The starting design was an 83-residue minibinder that laid two helices across a patch of strands and loops on its target, a cupin domain-containing protein from Halomonas.

Target sequence: MKNKILGKINRLDELPVYSPPGHSGTTNRRLVLAEEAEDFEMVHGSIAPGGEAEEHCHPDSYQAIYVLSGLAQVRLNGTDDYCCQAGDTINIPKGVKHFVKSVGETNLEMIIVYSPPISRQGA

Starting design: MEDLDPEERALYEREEELITTMKILKKQLERAKGNPRERRKVRRMAREVLDNLLRVQSRLEERGRKSRAPELSPYFSRIFFDN

Co-folded model of the target and the binder:
Amino acid sequence: MKNKILGKINRLDELPVYSPPGHSGTTNRRLVLAEEAEDFEMVHGSIAPGGEAEEHCHPDSYQAIYVLSGLAQVRLNGTDDYCCQAGDTINIPKGVKHFVKSVGETNLEMIIVYSPPISRQGA
Amino acid sequence: MEDLDPEERALYEREEELITTMKILKKQLERAKGNPRERRKVRRMAREVLDNLLRVQSRLEERGRKSRAPELSPYFSRIFFDN
Repeated sequence: MKNKILGKINRLDELPVYSPPGHSGTTNRRLVLAEEAEDFEMVHGSIAPGGEAEEHCHPDSYQAIYVLSGLAQVRLNGTDDYCCQAGDTINIPKGVKHFVKSVGETNLEMIIVYSPPISRQGA
Repeated sequence: MEDLDPEERALYEREEELITTMKILKKQLERAKGNPRERRKVRRMAREVLDNLLRVQSRLEERGRKSRAPELSPYFSRIFFDN
């Protein structure tokens, strides 16, 4: 018979904050843990005006970013620059270099998904 | 010691950042030729960014400092809003 797996509600302001290395002005909170979903993880990211995520890539994970509010300067493929606003998605395949900077007057607020999770990737 | 205090240095860095953003938006506008909906989106972003650039330039003037590129604001205004 089916076992009931219970859902839960996270309140954003109650979740732990962390700041990734190579990021300035960034406040992240994990919304969906790798341990919970196994196939993906989800993060809320907030970058203060002028803050940036240093250029990097994830060799083994697809990353998607949905902009909730603010303005982002985004560099993809090491060369292509874009300005993104609320409602835009940034699709970043495995191994693709990317850079993100908050260029608006308010924080750049984003939902970030990694599949598979980057926090639990083995050797 | 530097001639600029930390706030003035930050204003000049912000000015450069906003100018760079305007240049990116100009390229996006050119790529959106023939797409009125995308051009409207780009112009909305450009209005916000240009307004912020003007505020930064005004803050520099209030402190007795000169913008490093005062001619670019009217140039960008023409590119995005005068045709």

Nothing was measured in the laboratory; every structure and outcome here was computed.

On the binder's first helix, Arg14 formed a salt bridge with target Glu105 and hydrogen bonded to the backbone of Val103 and Gly104. Binder Glu17 lay against target Val103 and paired with the charge of Lys101. Further along, binder Ile24, Leu25 and Gln28 gathered around target Cys83. From the second helix, Met45 and Glu48 rested on target Leu71, and Asn52 hydrogen bonded to target Glu105. Each candidate was compared with the template, the best design up to that point.

With L25V+M45A, computed binding went down. Binder Val25 still reached target Cys83, but where Met45 had covered target Leu71, Cys83, Cys84 and Gln85, alanine only grazed Gln85. Binder Asn52 also lost its hydrogen bond to target Glu105. Removing methionine's long nonpolar side chain was the likelier cause, although the two mutations were not separated.

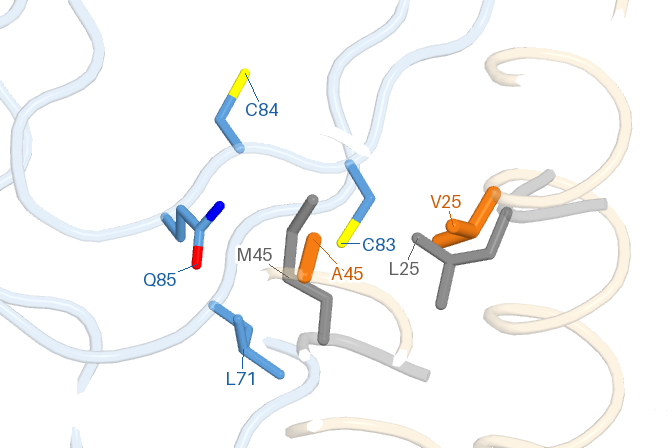
L25V+M45A beside target Leu71, Cys83, Cys84 and Gln85, with old side chains in gray, new ones in orange and target residues in blue. Throughout, dashed lines are the polar contacts of just the one model drawn; some don't hold up in repeat predictions, and the text doesn't count them.

R31M+E48I came out far behind in the prediction. In the template, Arg31 had only brushed target Asp81 and Tyr82, while Glu48 lay on target Leu71. With both charged residues made hydrophobic, the binder could not be placed reliably, so there were no new contacts to explain the loss.

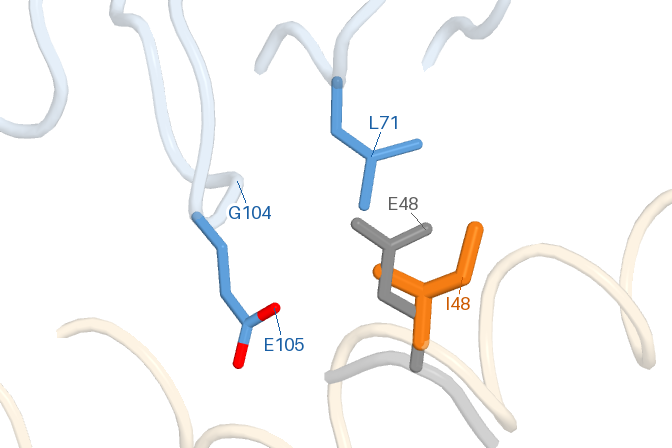
E48I near target Leu71, Gly104 and Glu105.

L18I was expected to hurt binding. Binder Leu18 had made glancing contact with target Val103, and isoleucine kept no lasting contact. Its neighbor Glu17 stopped packing against target Lys101, though binder Arg31 settled onto target Tyr82. Branching closer to the backbone may have disturbed this part of the first helix.

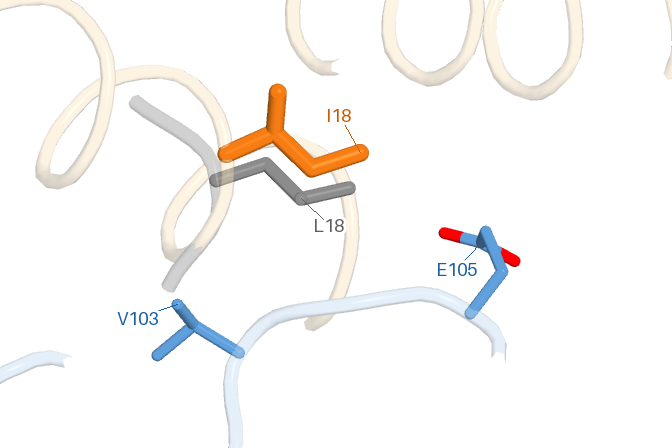
L18I with target Val103 and Glu105.

Computed binding went down sharply with E17N+E48Q. Both mutations replaced an acid with a neutral amide, removing the charge that binder Glu17 had offered target Lys101 and altering the residue over target Leu71. No dependable arrangement of the complex emerged, and the damage could not be assigned to either mutation.

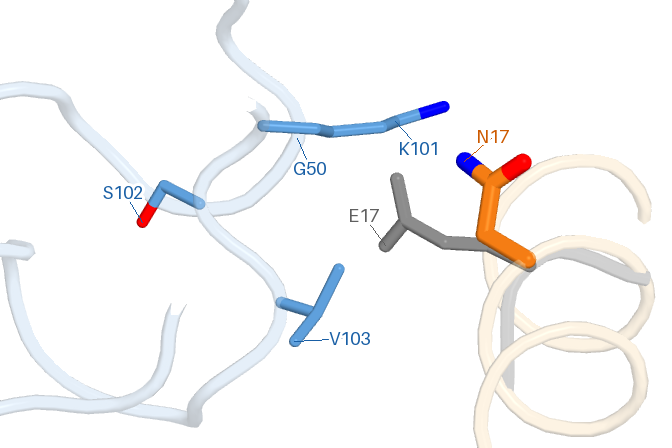
E17N among target Gly50, Lys101, Ser102 and Val103.

R14K+Q28M left computed binding about level, and the template was retained. Binder Lys14 kept none of arginine's bonds to the target loop from Val103 to Glu105. Binder Met28 lay on target Tyr82 and Cys83 as glutamine had, but without the hydrogen bond to the Cys83 backbone. Meanwhile, target Glu105 lost its hydrogen bond with binder Asn52 and gained a salt bridge with binder Arg55, which may have offset the losses.

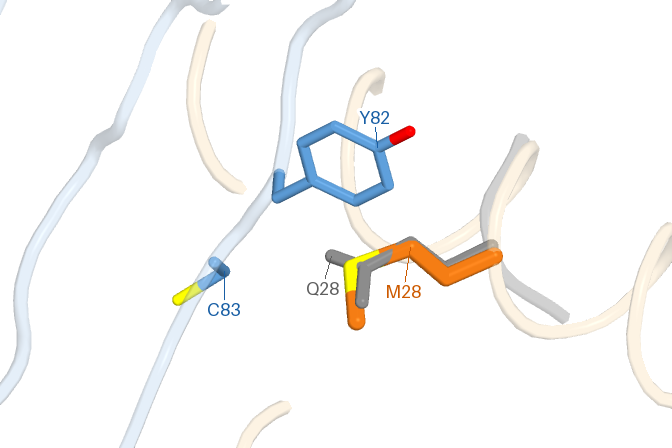
Q28M beside target Tyr82 and Cys83.

N52A came out ahead in the prediction and became the template. On the second helix, alanine gave up asparagine's hydrogen bond to target Glu105 but still sat against that residue, and binder Arg55 formed a salt bridge with it. The smaller side chain plausibly freed the glutamate to take a charged partner in place of a neutral one.

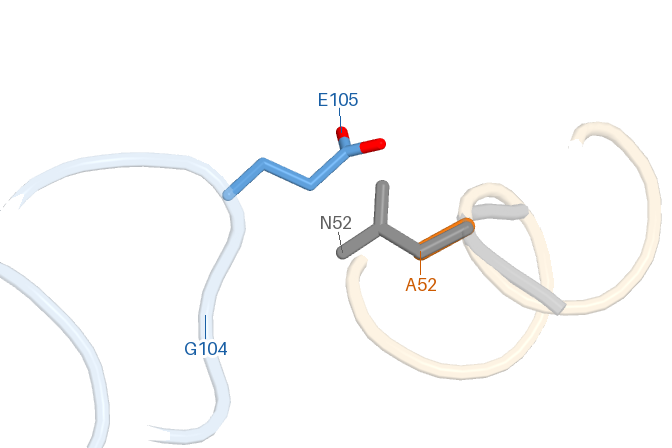
N52A next to target Gly104 and Glu105.

V56A sent computed binding down from that of the new template. Neither valine nor alanine at this second-helix position held a contact with the target, so the interface did not explain the result. Valine may have supported the binder's own fold.

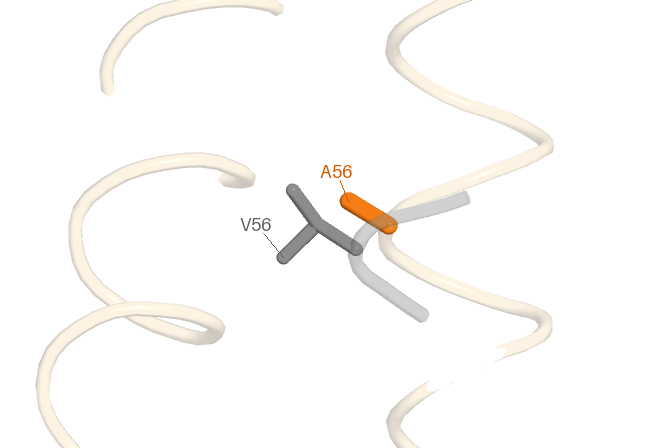
V56A, with no target residue close enough to be drawn.

T21I+K41Y was expected to hurt badly. Binder Thr21 had lightly touched target Cys83 and Val103, and binder Lys41 had formed a salt bridge with target Asp88. The candidate had no trustworthy placement on the target. Isoleucine might have crowded its site, and tyrosine could not supply lysine's charge, so either could have been responsible.

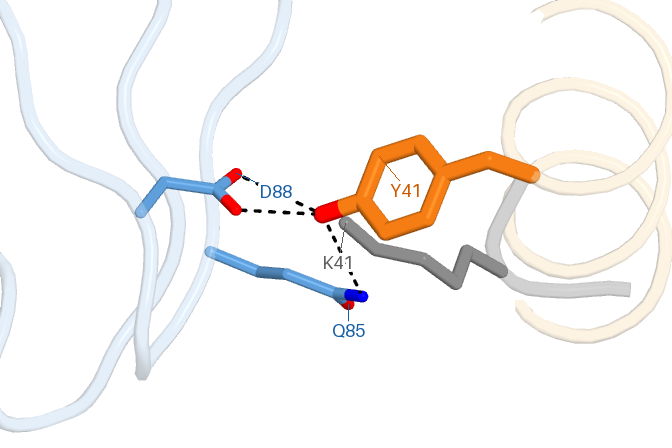
K41Y near target Gln85 and Asp88.

R14N fell far behind in the prediction. Binder Arg14 had hydrogen bonded to the backbone of target Val103 and Gly104, and with asparagine the binder's position became uncertain. Since lysine had been tolerated without those bonds, albeit alongside Q28M in an earlier template, length or positive charge may have mattered more than the bonds themselves.

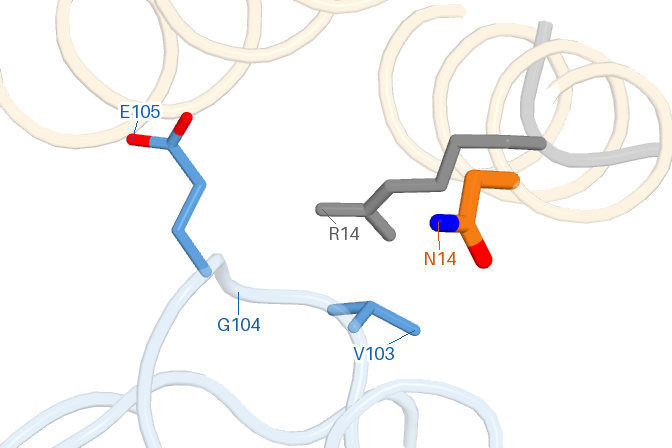
R14N with target Val103, Gly104 and Glu105.

With T21N, computed binding went down steeply. Binder Thr21 had only skimmed target Cys83 and Val103, yet this single mutation left the complex without a reliable model. Asparagine is more polar and lacks threonine's methyl group, which probably made it a poor match for those nonpolar side chains.

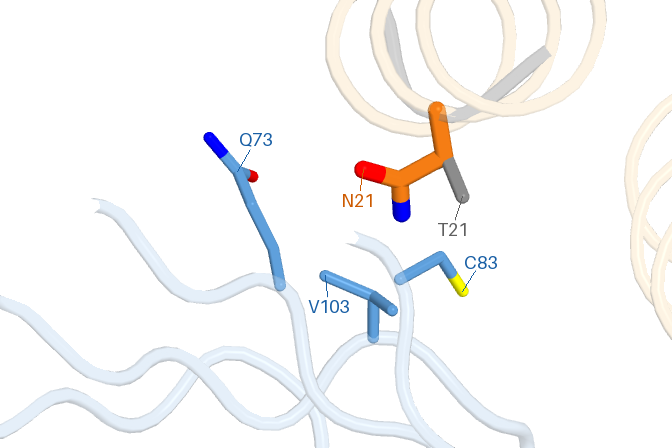
T21N laid onto the template's pose, beside target Gln73, Cys83 and Val103.

With E17T+T21V, computed binding went up, and both mutations joined N52A in the template. Binder Thr17 replaced the salt bridge to target Lys101 with a hydrogen bond and stayed against Lys101 and Val103. Binder Val21 turned a light touch on target Cys83 and Val103 into real packing, while Gln28 ceased to pack against target Cys83. Valine has threonine's shape with a methyl in place of the hydroxyl, which would suit this nonpolar spot, but its share of the gain was not isolated.

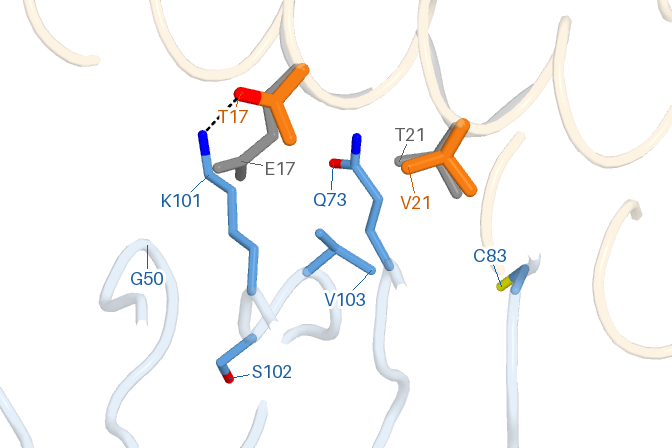
E17T+T21V with target Gln73, Cys83, Lys101 and Val103 and their neighbors.

M45N was expected to hurt severely. Binder Met45 had spread across target Leu71, Cys83 and Gln85, whereas asparagine offered only a hydrogen bond to Gln85. In line with the earlier candidate containing M45A, this suggested that the site needed a long hydrophobic side chain, and that a polar bond was a poor substitute.

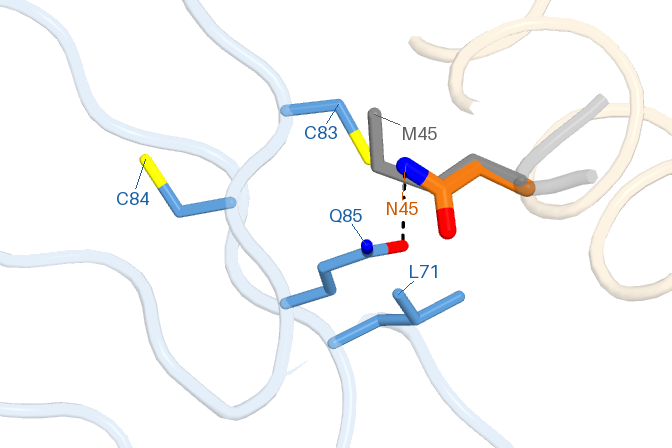
M45N beside target Leu71, Cys83, Cys84 and Gln85.

E48R+A52S came out behind in the prediction. Binder Arg48 left target Leu71 and only just reached Gln85. Binder Ser52 hydrogen bonded to target Glu105, where alanine had simply rested, and binder Arg31 gained a hydrogen bond to the backbone of target Asp81. The uncovering of Leu71 or the return of a polar side chain at binder position 52 may have outweighed the added bonds.

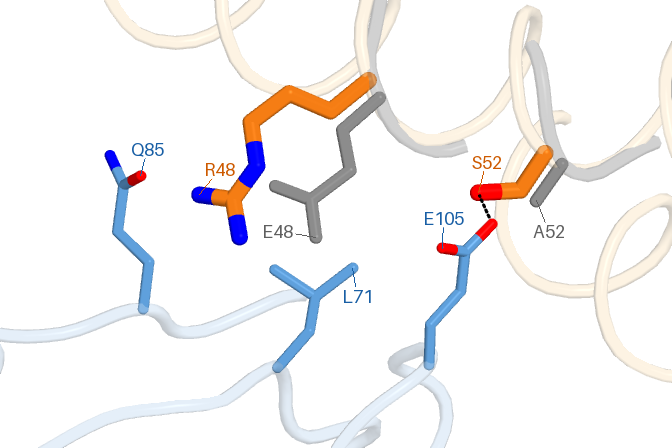
E48R+A52S near target Leu71, Gln85 and Glu105.

Computed binding went far down with I24V+L25A. Binder Val24 kept isoleucine's contacts with target Asp81 and Tyr82 but no longer reached Gln73, and binder Ala25 lost leucine's contact with target Cys83. A new backbone hydrogen bond between binder Lys41 and target Gln85 did not make up the difference. Shortening both side chains probably thinned the hydrophobic middle of the interface.

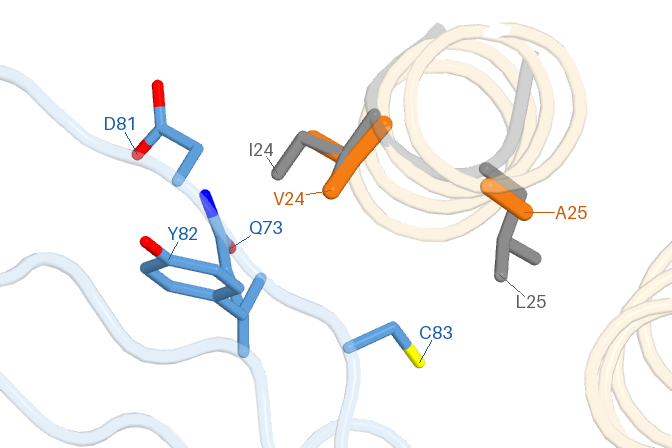
I24V+L25A with target Gln73, Asp81, Tyr82 and Cys83.

The prediction put V21I+E48D far behind the template. The mutations enlarged the binder residue on target Cys83 and Val103 and shortened the one on target Leu71, and no convincing complex resulted. Both candidates with Ile21 had now fared poorly, as had every candidate that replaced Glu48. Each carried another mutation, however, so a size limit at position 21 and a need for glutamate at 48 remained inferences.

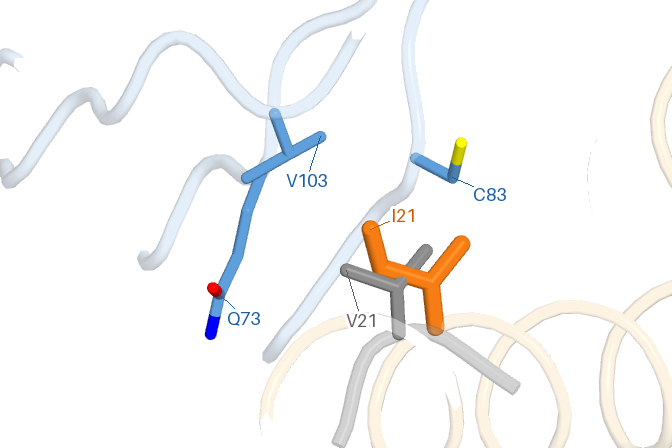
V21I beside target Gln73, Cys83 and Val103.

I24P was expected to hurt greatly. Like valine before it, proline stayed on target Asp81 and Tyr82 but lost Gln73. Binder Val21 picked up target Gln73, and binder Lys41 made a backbone hydrogen bond with target Gln85, without rescuing the candidate. Besides having less reach than isoleucine, proline lacks the backbone amide hydrogen that helices rely on and may have strained the first helix.

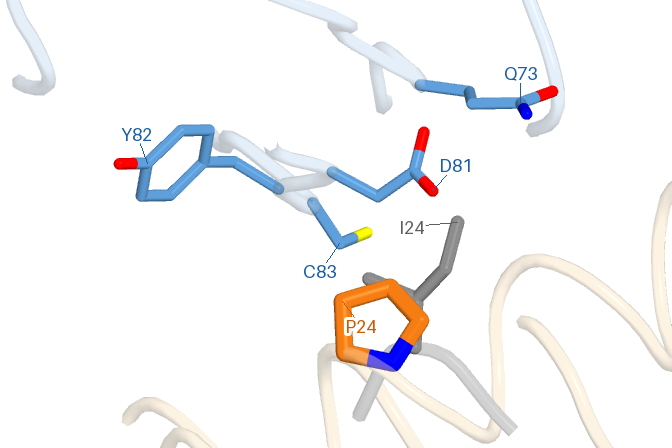
I24P among target Gln73, Asp81, Tyr82 and Cys83.

R31T+R44G was expected to help, and the pair was carried into the template. Neither binder position held a stable contact with the target before or after, so the contacts did not account for the gain. Removing an arginine from each helix lowered the binder's positive charge and might have changed how the helices settled together.

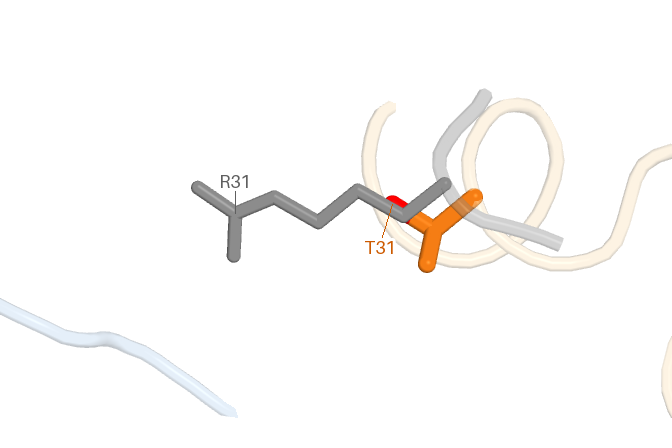
R31T, with no target residue near enough to be shown.

That candidate was the best overall. It carried E17T+T21V+R31T+R44G+N52A and came out far ahead of the starting design in the prediction, with a confidently modelled interface.

Final design: MEDLDPEERALYEREETLITVMKILKKQLETAKGNPRERRKVRGMAREVLDALLRVQSRLEERGRKSRAPELSPYFSRIFFDN

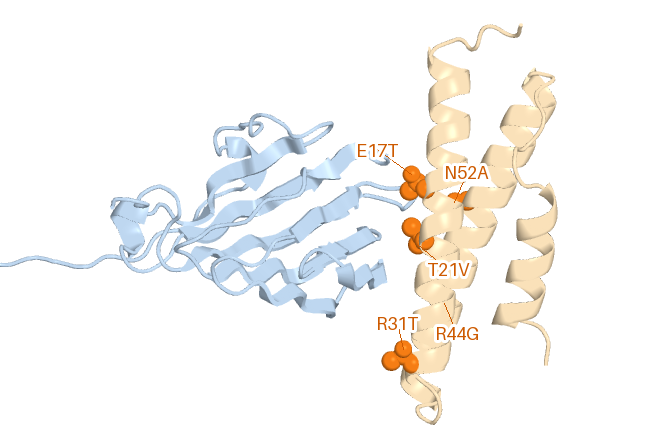
The final complex, with the target in pale blue, the binder in pale orange and the side chains that differ from the start as orange spheres.

For this target, the predictions favored a hydrophobic center of well-sized side chains: binder Val21 on target Gln73, Cys83 and Val103, Ile24 on target Gln73, Asp81 and Tyr82, Leu25 on target Cys83, and Met45 across target Leu71, Cys83 and Gln85. Around it they favored a long, positive residue at binder position 14, with arginine bonding to the backbone of target Val103 and Gly104, and a small, nonpolar Ala52, with Arg55 pairing with target Glu105. The best design also had Thr17 hydrogen bonded to target Lys101, Glu48 over target Leu71 and Gln28 bonded to the backbone of target Cys83, although that last bond appeared dispensable in one paired candidate.

Single mutations in the binder argued against asparagine at positions 14, 21 and 45, proline at 24, isoleucine at 18 and alanine at 56, the last two despite little or no contact with the target. With less certainty, because the evidence came from pairs, the predictions also disfavored shortening Ile24 and Leu25, enlarging position 21 to isoleucine, and replacing Lys41 or Glu48.